An asparagine in a short loop between two helices marks the binding site on this target, a Cro/C1-type HTH DNA-binding domain-containing protein from Negativicutes. The binder is a nanobody.

Target sequence: MHVEKTATWGGECMTNTVELEIAIIRAGLRKKQVAEALGITKEGLRLKMNNKTEFTASEIATLYKLLNLNFESQQKIFFTQSVE

Starting nanobody: QVQLVESGGGLVQAGGSLRLSCAASGFTISNSTKRWYRQAPGKEREWVAAITAIDGSTYYADSVKGRFTISRDNAKNTVYLQMNSLKPEDTAVYYCNVERSVSSTTYEAYWGQGTQVTVSA

A model of the two together, with the target as the first chain:
């Protein structure tokens, strides 16, 4: 059983905009199509990719599947910024 | 040798249907994400549909949603694209793509040679 430490937990879930754009290009999609798959507008996607709003857990799960993200890409794209 | 072969293309009148097949040999595609793309003359290749390895979730471009259906048959090592209510705008070469994660840092992607779909008015 793993118990997560409080000091490293509590940061915001962040998106690496450049890495997500790279993943979209690799999958041969446009941002419009990603937004459609998430059920959001293109502007909504822009805000989430630029960390103005957060992706929901459901949206992140969809991105994992839609973009076929391997482990490294998942970690590069979605990360927790420590509160220090 | 690893190979993807598309088939089922042809000439059809608007409103008609076609089923494309993409059969893989030399490797198993059941644990891979499968996608269809298309390219019309003078245009960039565009994504059409995907079916994921993990749970078989399907995703579609809005331009084909409700008309096209991606499916798979793991026993036949094949992915399909059922295209209904075809429009002249669907005219393109259709390509099958299979992408698998080889390691935490590496992807392998395989492409077929394409099959022509022509939809006449």
């Amino acid at each position: 059983m793993h118990v997560e430490k409080t000091a490293t937990w509590g940061g915001e879930c962040m998106t690496n905009t450049v890495e997500l754009e790279i993943a979209i290009i690799r999958a041969g999609l446009r941002k419009k199509q990603v937004a459609e798959a998430l059920g959001i507008t293109k502007e909504g996607l822009r805000l989430k990719m630029n960390n103005k709003t957060e992706f929901t857990a459901s949206e992140i799960a969809t991105l994992y599947k839609l973009l076929n993200l391997n482990f490294e890409s998942q970690q590069k794209i979605f990360f927790t910024q420590s509160v220090e | 040798q690893v190979q993807l072969v598309e088939s089922g293309g042809g000439l059809v009148q608007a409103g008609g249907s076609l089923r494309l097949s993409c059969a893989a040999s030399g490797f198993t595609i059941s644990n891979s994400t499968k996608r269809w793309y298309r390219q019309a003359p003078g245009k960039e290749r565009e994504w059409v549909a995907a079916i994921t390895a993990i749970d078989g979730s399907t995703y579609y471009a809005d331009s084909v949603k409700g008309r096209f259906t991606i499916s798979r048959d793991n026993a036949k090592n094949t992915v399909y694209l059922q295209m209904n209510s075809l429009k002249p705008e669907d005219t393109a070469v259709y390509y099958c793509n299979v992408e698998r994660s080889v390691s935490s840092t590496t992807y392998e992607a395989y492409w077929g040679q394409g099959t022509q779909v022509t939809v006449s008015a």

That asparagine is the target's Asn68, with Lys65, Leu66, Asn70 and Arg26 nearby. Numbering is sequential along each chain, not by an antibody scheme. All structures and binding effects here are computed, not measured. Each mutant is made from and compared with the current lead, initially the starting nanobody.

## Mutant 1: Y107F

Tyr107 in CDR3 lies against target Arg26, Asn68, Leu69 and Asn70, and hydrogen-bonds to Asn70, Ser73 and the loop backbone. What happens when Y107F removes its hydroxyl?

The mutation is predicted to be very harmful, and no reliable binding pose emerges. Since phenylalanine keeps the ring, the hydroxyl's hydrogen bonds are the likely loss.

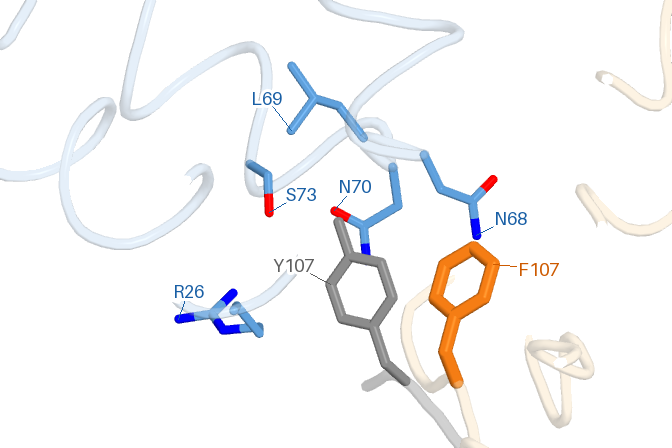
Y107F, with the old side chain in gray, the new one in orange, and target Arg26, Asn68, Leu69, Asn70 and Ser73 in blue. Here and below, any dashes link polar atoms that lie close in one sampled model; the discussion ignores those that don't recur across predictions.

## Mutant 2: T33Q

Thr33 in CDR1 touches and hydrogen-bonds to target Asn68. How does the longer polar side chain of T33Q fare?

It is predicted to boost binding greatly, and this mutant becomes the current lead. The binder's Gln33 still touches Asn68 and now hydrogen-bonds to the backbone of target Lys65 and Leu66, while binder Ile54 gains contact with Lys65. The amide probably reaches carbonyls exposed at the helix end, outweighing losses such as binder Arg35's hydrogen bond to Leu66.

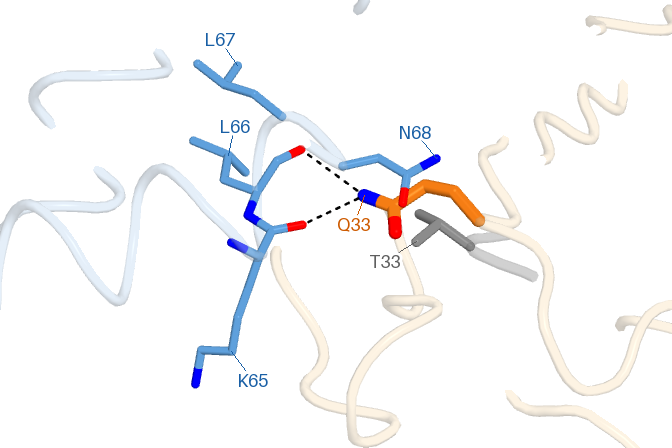
T33Q beside target Lys65, Leu66, Leu67 and Asn68.

## Mutant 3: Q33I

The binder's Gln33 bonds to the target backbone and rests on Asn68. What does the nonpolar replacement Q33I do?

The change is computed to be unfavorable, so glutamine stays. Isoleucine keeps the Asn68 contact but cannot make the hydrogen bonds, and binder Ile54 loses target Lys65. Alongside threonine, this suggests that the position needs both reach and a hydrogen-bond donor.

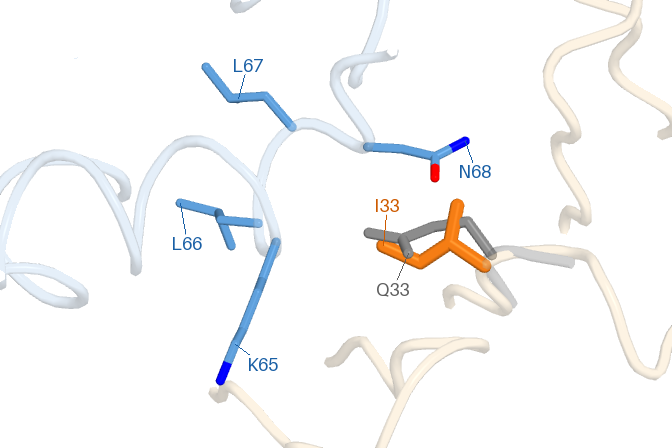
Q33I beside target Lys65, Leu66, Leu67 and Asn68.

## Mutant 4: E99N

Glu99 in CDR3 hydrogen-bonds to target Asn68, and in the starting design it also forms a salt bridge with Arg26. What follows from E99N?

This mutation is predicted to diminish binding sharply, leaving the nanobody's placement uncertain. Asparagine is shorter and neutral, so lost reach, lost charge or both could be responsible.

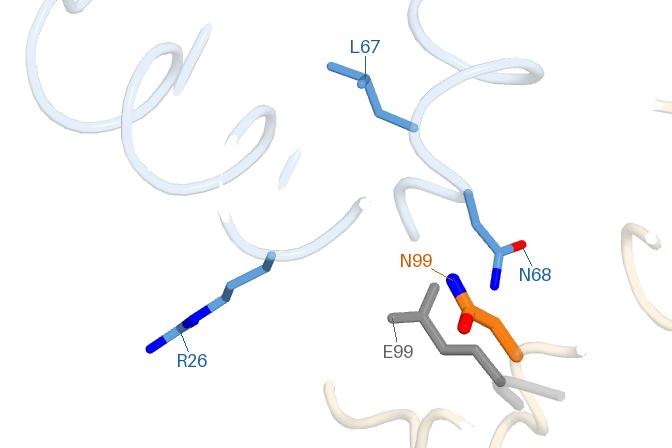
E99N near target Arg26, Leu67 and Asn68.

## Mutant 5: S103T/S104Y/Y107S

In CDR3, the backbones of Ser103 and Ser104 hydrogen-bond to target Asn70, and Ser104 touches Glu72. Binder Tyr107 lies on Arg26 and Asn70 and bonds to the loop backbone and Ser73. How does S103T/S104Y/Y107S compare?

The combination is computed to be strongly unfavorable and yields no dependable complex. Losing Tyr107 is a plausible cause, given Y107F, but the effects cannot be separated.

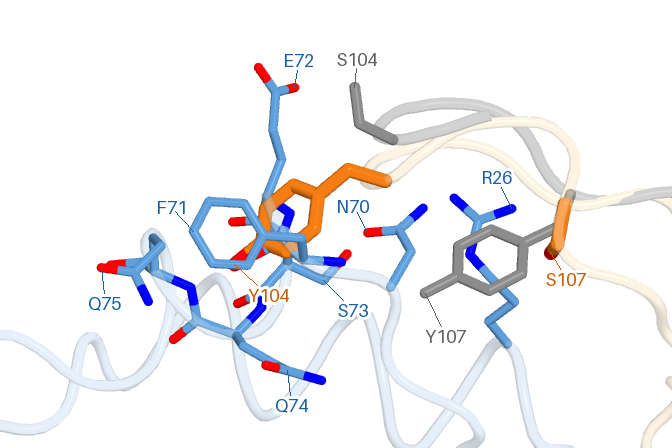
Y107S and S104Y laid onto the earlier design's pose, near target Arg26 and Asn70 through Gln75.

## Mutant 6: D55G

Asp55 in CDR2 forms a salt bridge with target Lys65. What is the effect of removing its side chain with D55G?

Removal is predicted to be very harmful, and the nanobody can no longer be placed with confidence. The missing charge pair is the likely reason, although glycine may also loosen CDR2.

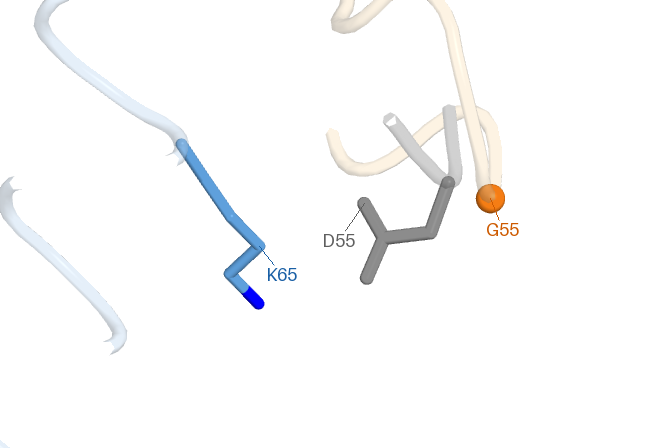
D55G laid onto the earlier design's pose, beside target Lys65.

## Mutant 7: Y59L

Tyr59 in CDR2 rests against target Ala37, Thr62 and Leu66. How does Y59L, which swaps the ring for a smaller aliphatic group, turn out?

The swap is predicted to be helpful and joins T33Q in the current lead. Leu59 keeps only the Leu66 contact, and binder Ser57 loses its hydrogen bond to Lys65. However, binder Trp47 now touches target Leu66, Ile54 reaches target Tyr64, and Tyr107 hydrogen-bonds to target Arg26. The smaller side chain may let the surrounding surfaces settle together.

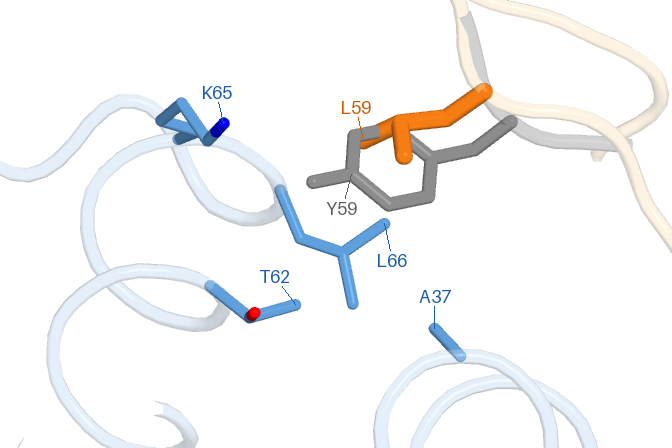
Y59L among target Ala37, Thr62, Lys65 and Leu66.

## Mutant 8: T52S/S104G/T106G

Thr52 in CDR2 touches target Lys65. In CDR3, Ser104 bonds through its backbone to target Asn70 and Glu72, and Thr106 grazes Asn70. What comes of trimming all three with T52S/S104G/T106G?

The set is computed to be favorable and is carried into the current lead. Ser52 still touches Lys65, Gly104 keeps the bond to Asn70 but not Glu72, and Gly106 remains peripheral. Binder Asp55 and Leu59 gain packing against Lys65, and Ser101 bonds to Asn70. Meanwhile binder Gln33 loses its bond to Leu66, Tyr107 its bond to Arg26, and Ile54 its contact with Lys65. Smaller residues may help the loops adjust, but no single mutation can take the credit.

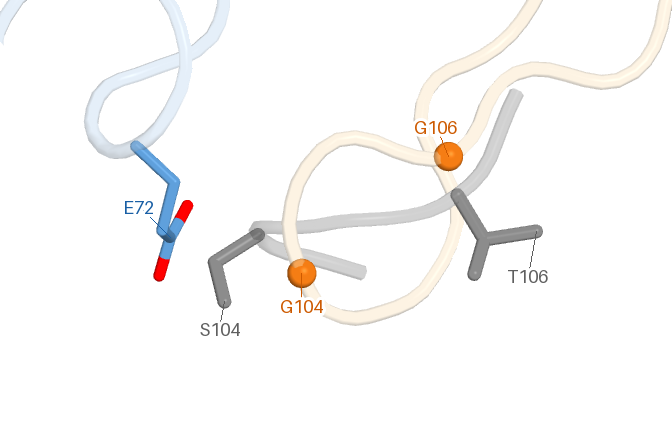
S104G and T106G near target Glu72, with the old binder laid onto the new pose.

## Mutant 9: S52N

The binder's Ser52 sits against target Lys65. What does S52N do there?

It is predicted to diminish binding, so serine is kept. Asn52 only brushes Lys65, and binder Ile54 and Asp55 lose their packing against Tyr64 and Lys65, respectively. Contacts gained by binder Tyr37 and Ser101 apparently do not compensate. The amide may fit beside the lysine less well than serine or threonine does.

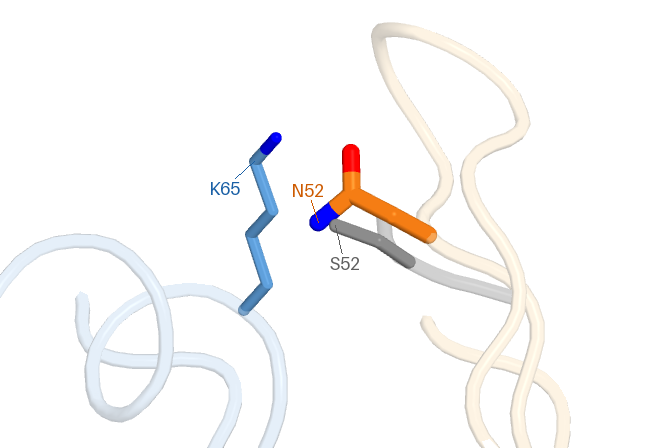
S52N beside target Lys65.

## Mutant 10: Y107R

Binder Tyr107 now lies across target Arg26, Asn68 and Asn70, bonding to the loop backbone and Ser73. How does Y107R, which offers a long, charged hydrogen-bond donor, perform?

Arginine is computed to be highly unfavorable, with no trustworthy pose. Its flexible chain probably cannot reproduce a hydroxyl held in place by a rigid ring, and target Arg26 may repel it.

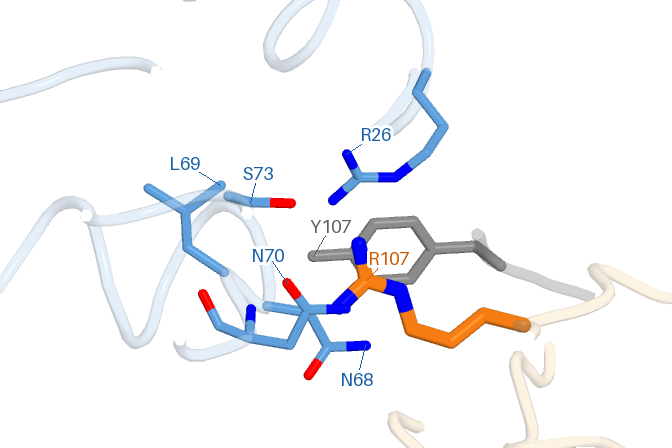
Y107R laid onto the earlier design's pose, near target Arg26, Asn68, Asn70 and Ser73.

## Mutant 11: Y107E

The same binder tyrosine contacts the positively charged target Arg26 as well as the loop. What if Y107E puts a negative charge there?

This mutation is predicted to be severely harmful, and no clear binding arrangement results. With both charges disfavored, as well as phenylalanine, the pocket seems to want ring and hydroxyl together.

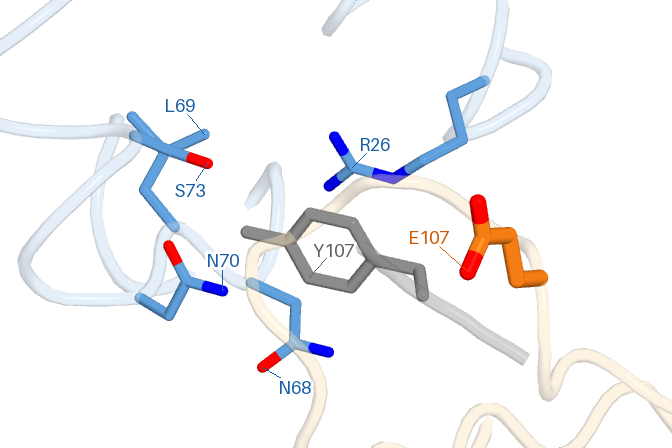
Y107E laid onto the earlier design's pose, near target Arg26, Asn68, Asn70 and Ser73.

## Mutant 12: R35M

Arg35 in CDR1 touches target Ala27 and sits near the like charge of Arg26. What happens when R35M substitutes a long, neutral side chain?

Methionine is predicted to diminish binding greatly, and the pose becomes uncertain. The contacts do not explain this, since easing the repulsion might be expected to help.

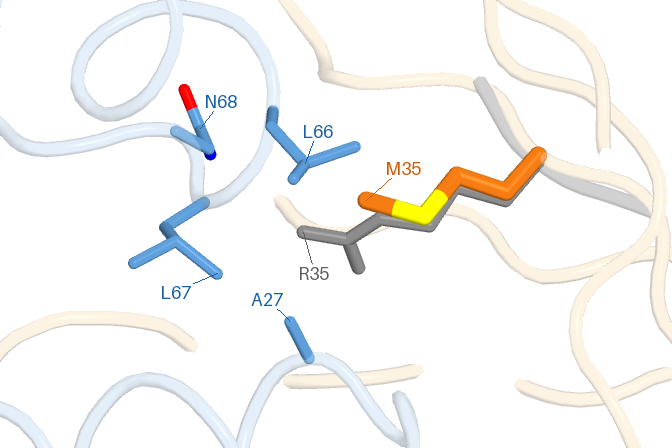
R35M laid onto the earlier design's pose, near target Ala27, Leu66, Leu67 and Asn68.

## Mutant 13: R35P

Binder Arg35 therefore still rests on target Ala27. How does the compact ring introduced by R35P fare?

Proline is computed to be very unfavorable and gives no reliable complex. Like methionine, it lacks arginine's charged tip, and it may also distort the backbone.

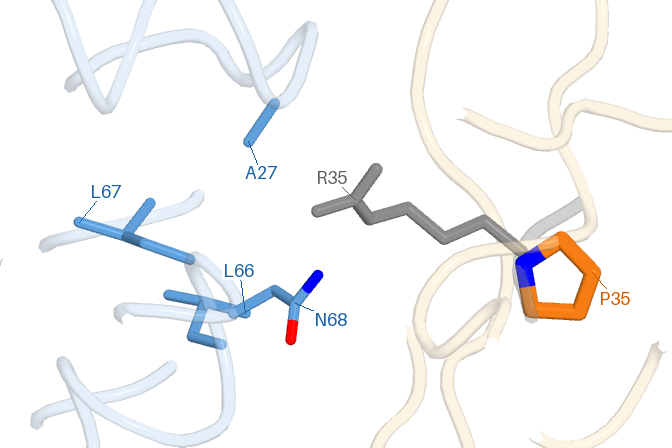
R35P laid onto the earlier design's pose, near target Ala27, Leu66, Leu67 and Asn68.

## Mutant 14: S52D/I54Y/Y107T

Binder Ser52 and Ile54 touch target Lys65 and Tyr64, respectively, while Tyr107 engages Arg26, the loop and Ser73. What is the result of S52D/I54Y/Y107T?

Together these are predicted to be very harmful, with no convincing pose. Earlier single mutants cast suspicion on positions 107 and 52, but nothing here isolates either, and the effect of I54Y is unknown.

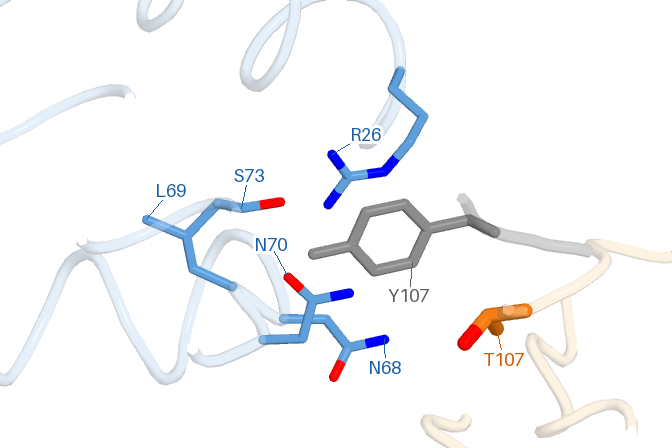
Y107T laid onto the earlier design's pose, near target Arg26, Asn68, Asn70 and Ser73.

## Mutant 15: R35Y

Binder Arg35 lies against target Ala27, close to Arg26. What does R35Y, with its large ring and polar tip, bring?

Tyrosine is predicted to diminish binding steeply, and the nanobody finds no well-defined position. Three dissimilar replacements now suggest that arginine's length or charged group matters, although its contacts do not show why.

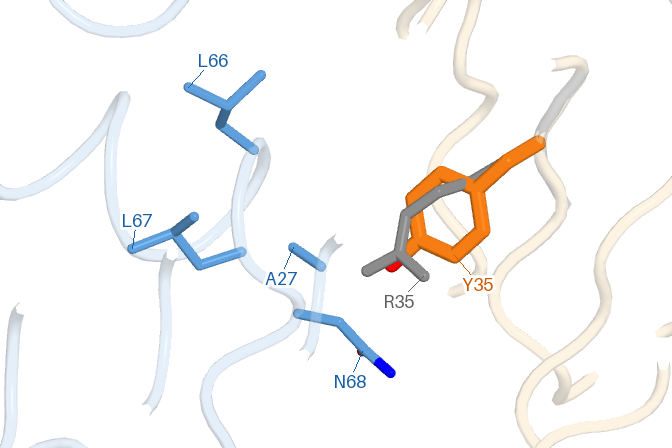
R35Y laid onto the earlier design's pose, near target Ala27, Leu66, Leu67 and Asn68.

## Mutant 16: S30R/V102K/G104P

Ser30 in CDR1 has no consistent target contact. In CDR3, Val102 skims target Asn70 and Gly104 bonds to it through the backbone. How does S30R/V102K/G104P compare?

The trio is computed to be strongly unfavorable and cannot be placed reliably. Proline could constrain CDR3, or the added positive charges could suit this site poorly, but the causes are not separable.

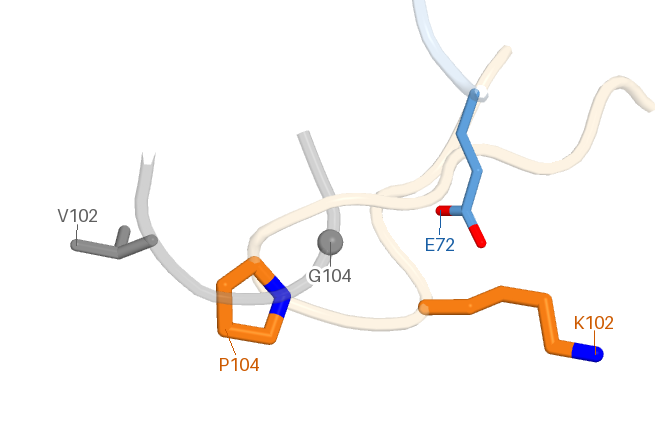
G104P and V102K with target Glu72.

## What the target wants

The best design overall is mutant 8, which carries T33Q/T52S/Y59L/S104G/T106G. It is predicted to bind far better than the starting nanobody, and its interface is modelled with confidence.

Final sequence: QVQLVESGGGLVQAGGSLRLSCAASGFTISNSQKRWYRQAPGKEREWVAAISAIDGSTLYADSVKGRFTISRDNAKNTVYLQMNSLKPEDTAVYYCNVERSVSGTGYEAYWGQGTQVTVSA

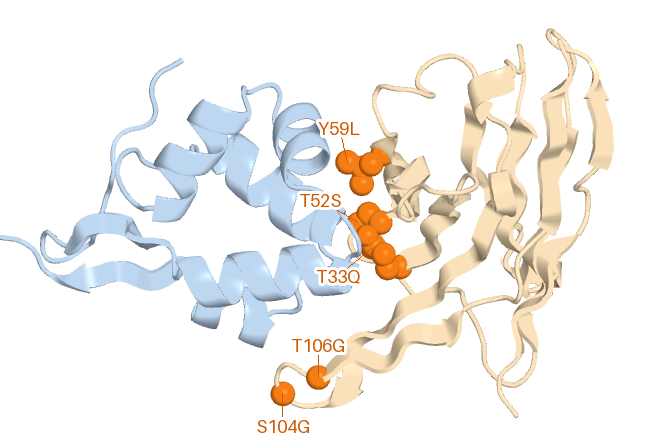
The final complex, with the target in pale blue, the binder in pale orange, and side chains that differ from the start as orange spheres.

The predictions favor a binder that hydrogen-bonds to the target's Asn68 loop and the helix end before it. On the binder, that means tyrosine at 107 for the loop backbone and Ser73, glutamine at 33 for the Lys65 backbone, and glutamate at 99 for Asn68 and Arg26. Arginine is favored at 35 despite the nearby positive charge.

Around target Lys65 and Leu66, the predictions favor aspartate at binder position 55, a small hydroxyl side chain at 52, and leucine over tyrosine at 59. Glycines at 104 and 106 are supported only as a set with Ser52. Framework Tyr37 contacts target Ala27 and Gly28, and framework Trp47 contacts target Leu29, Gln33 and Leu66, but neither position is tested.

The changes to avoid, by these predictions, are replacing Tyr107 (even with phenylalanine) or Arg35, removing the acids at 55 or 99, and placing isoleucine at 33 or asparagine at 52.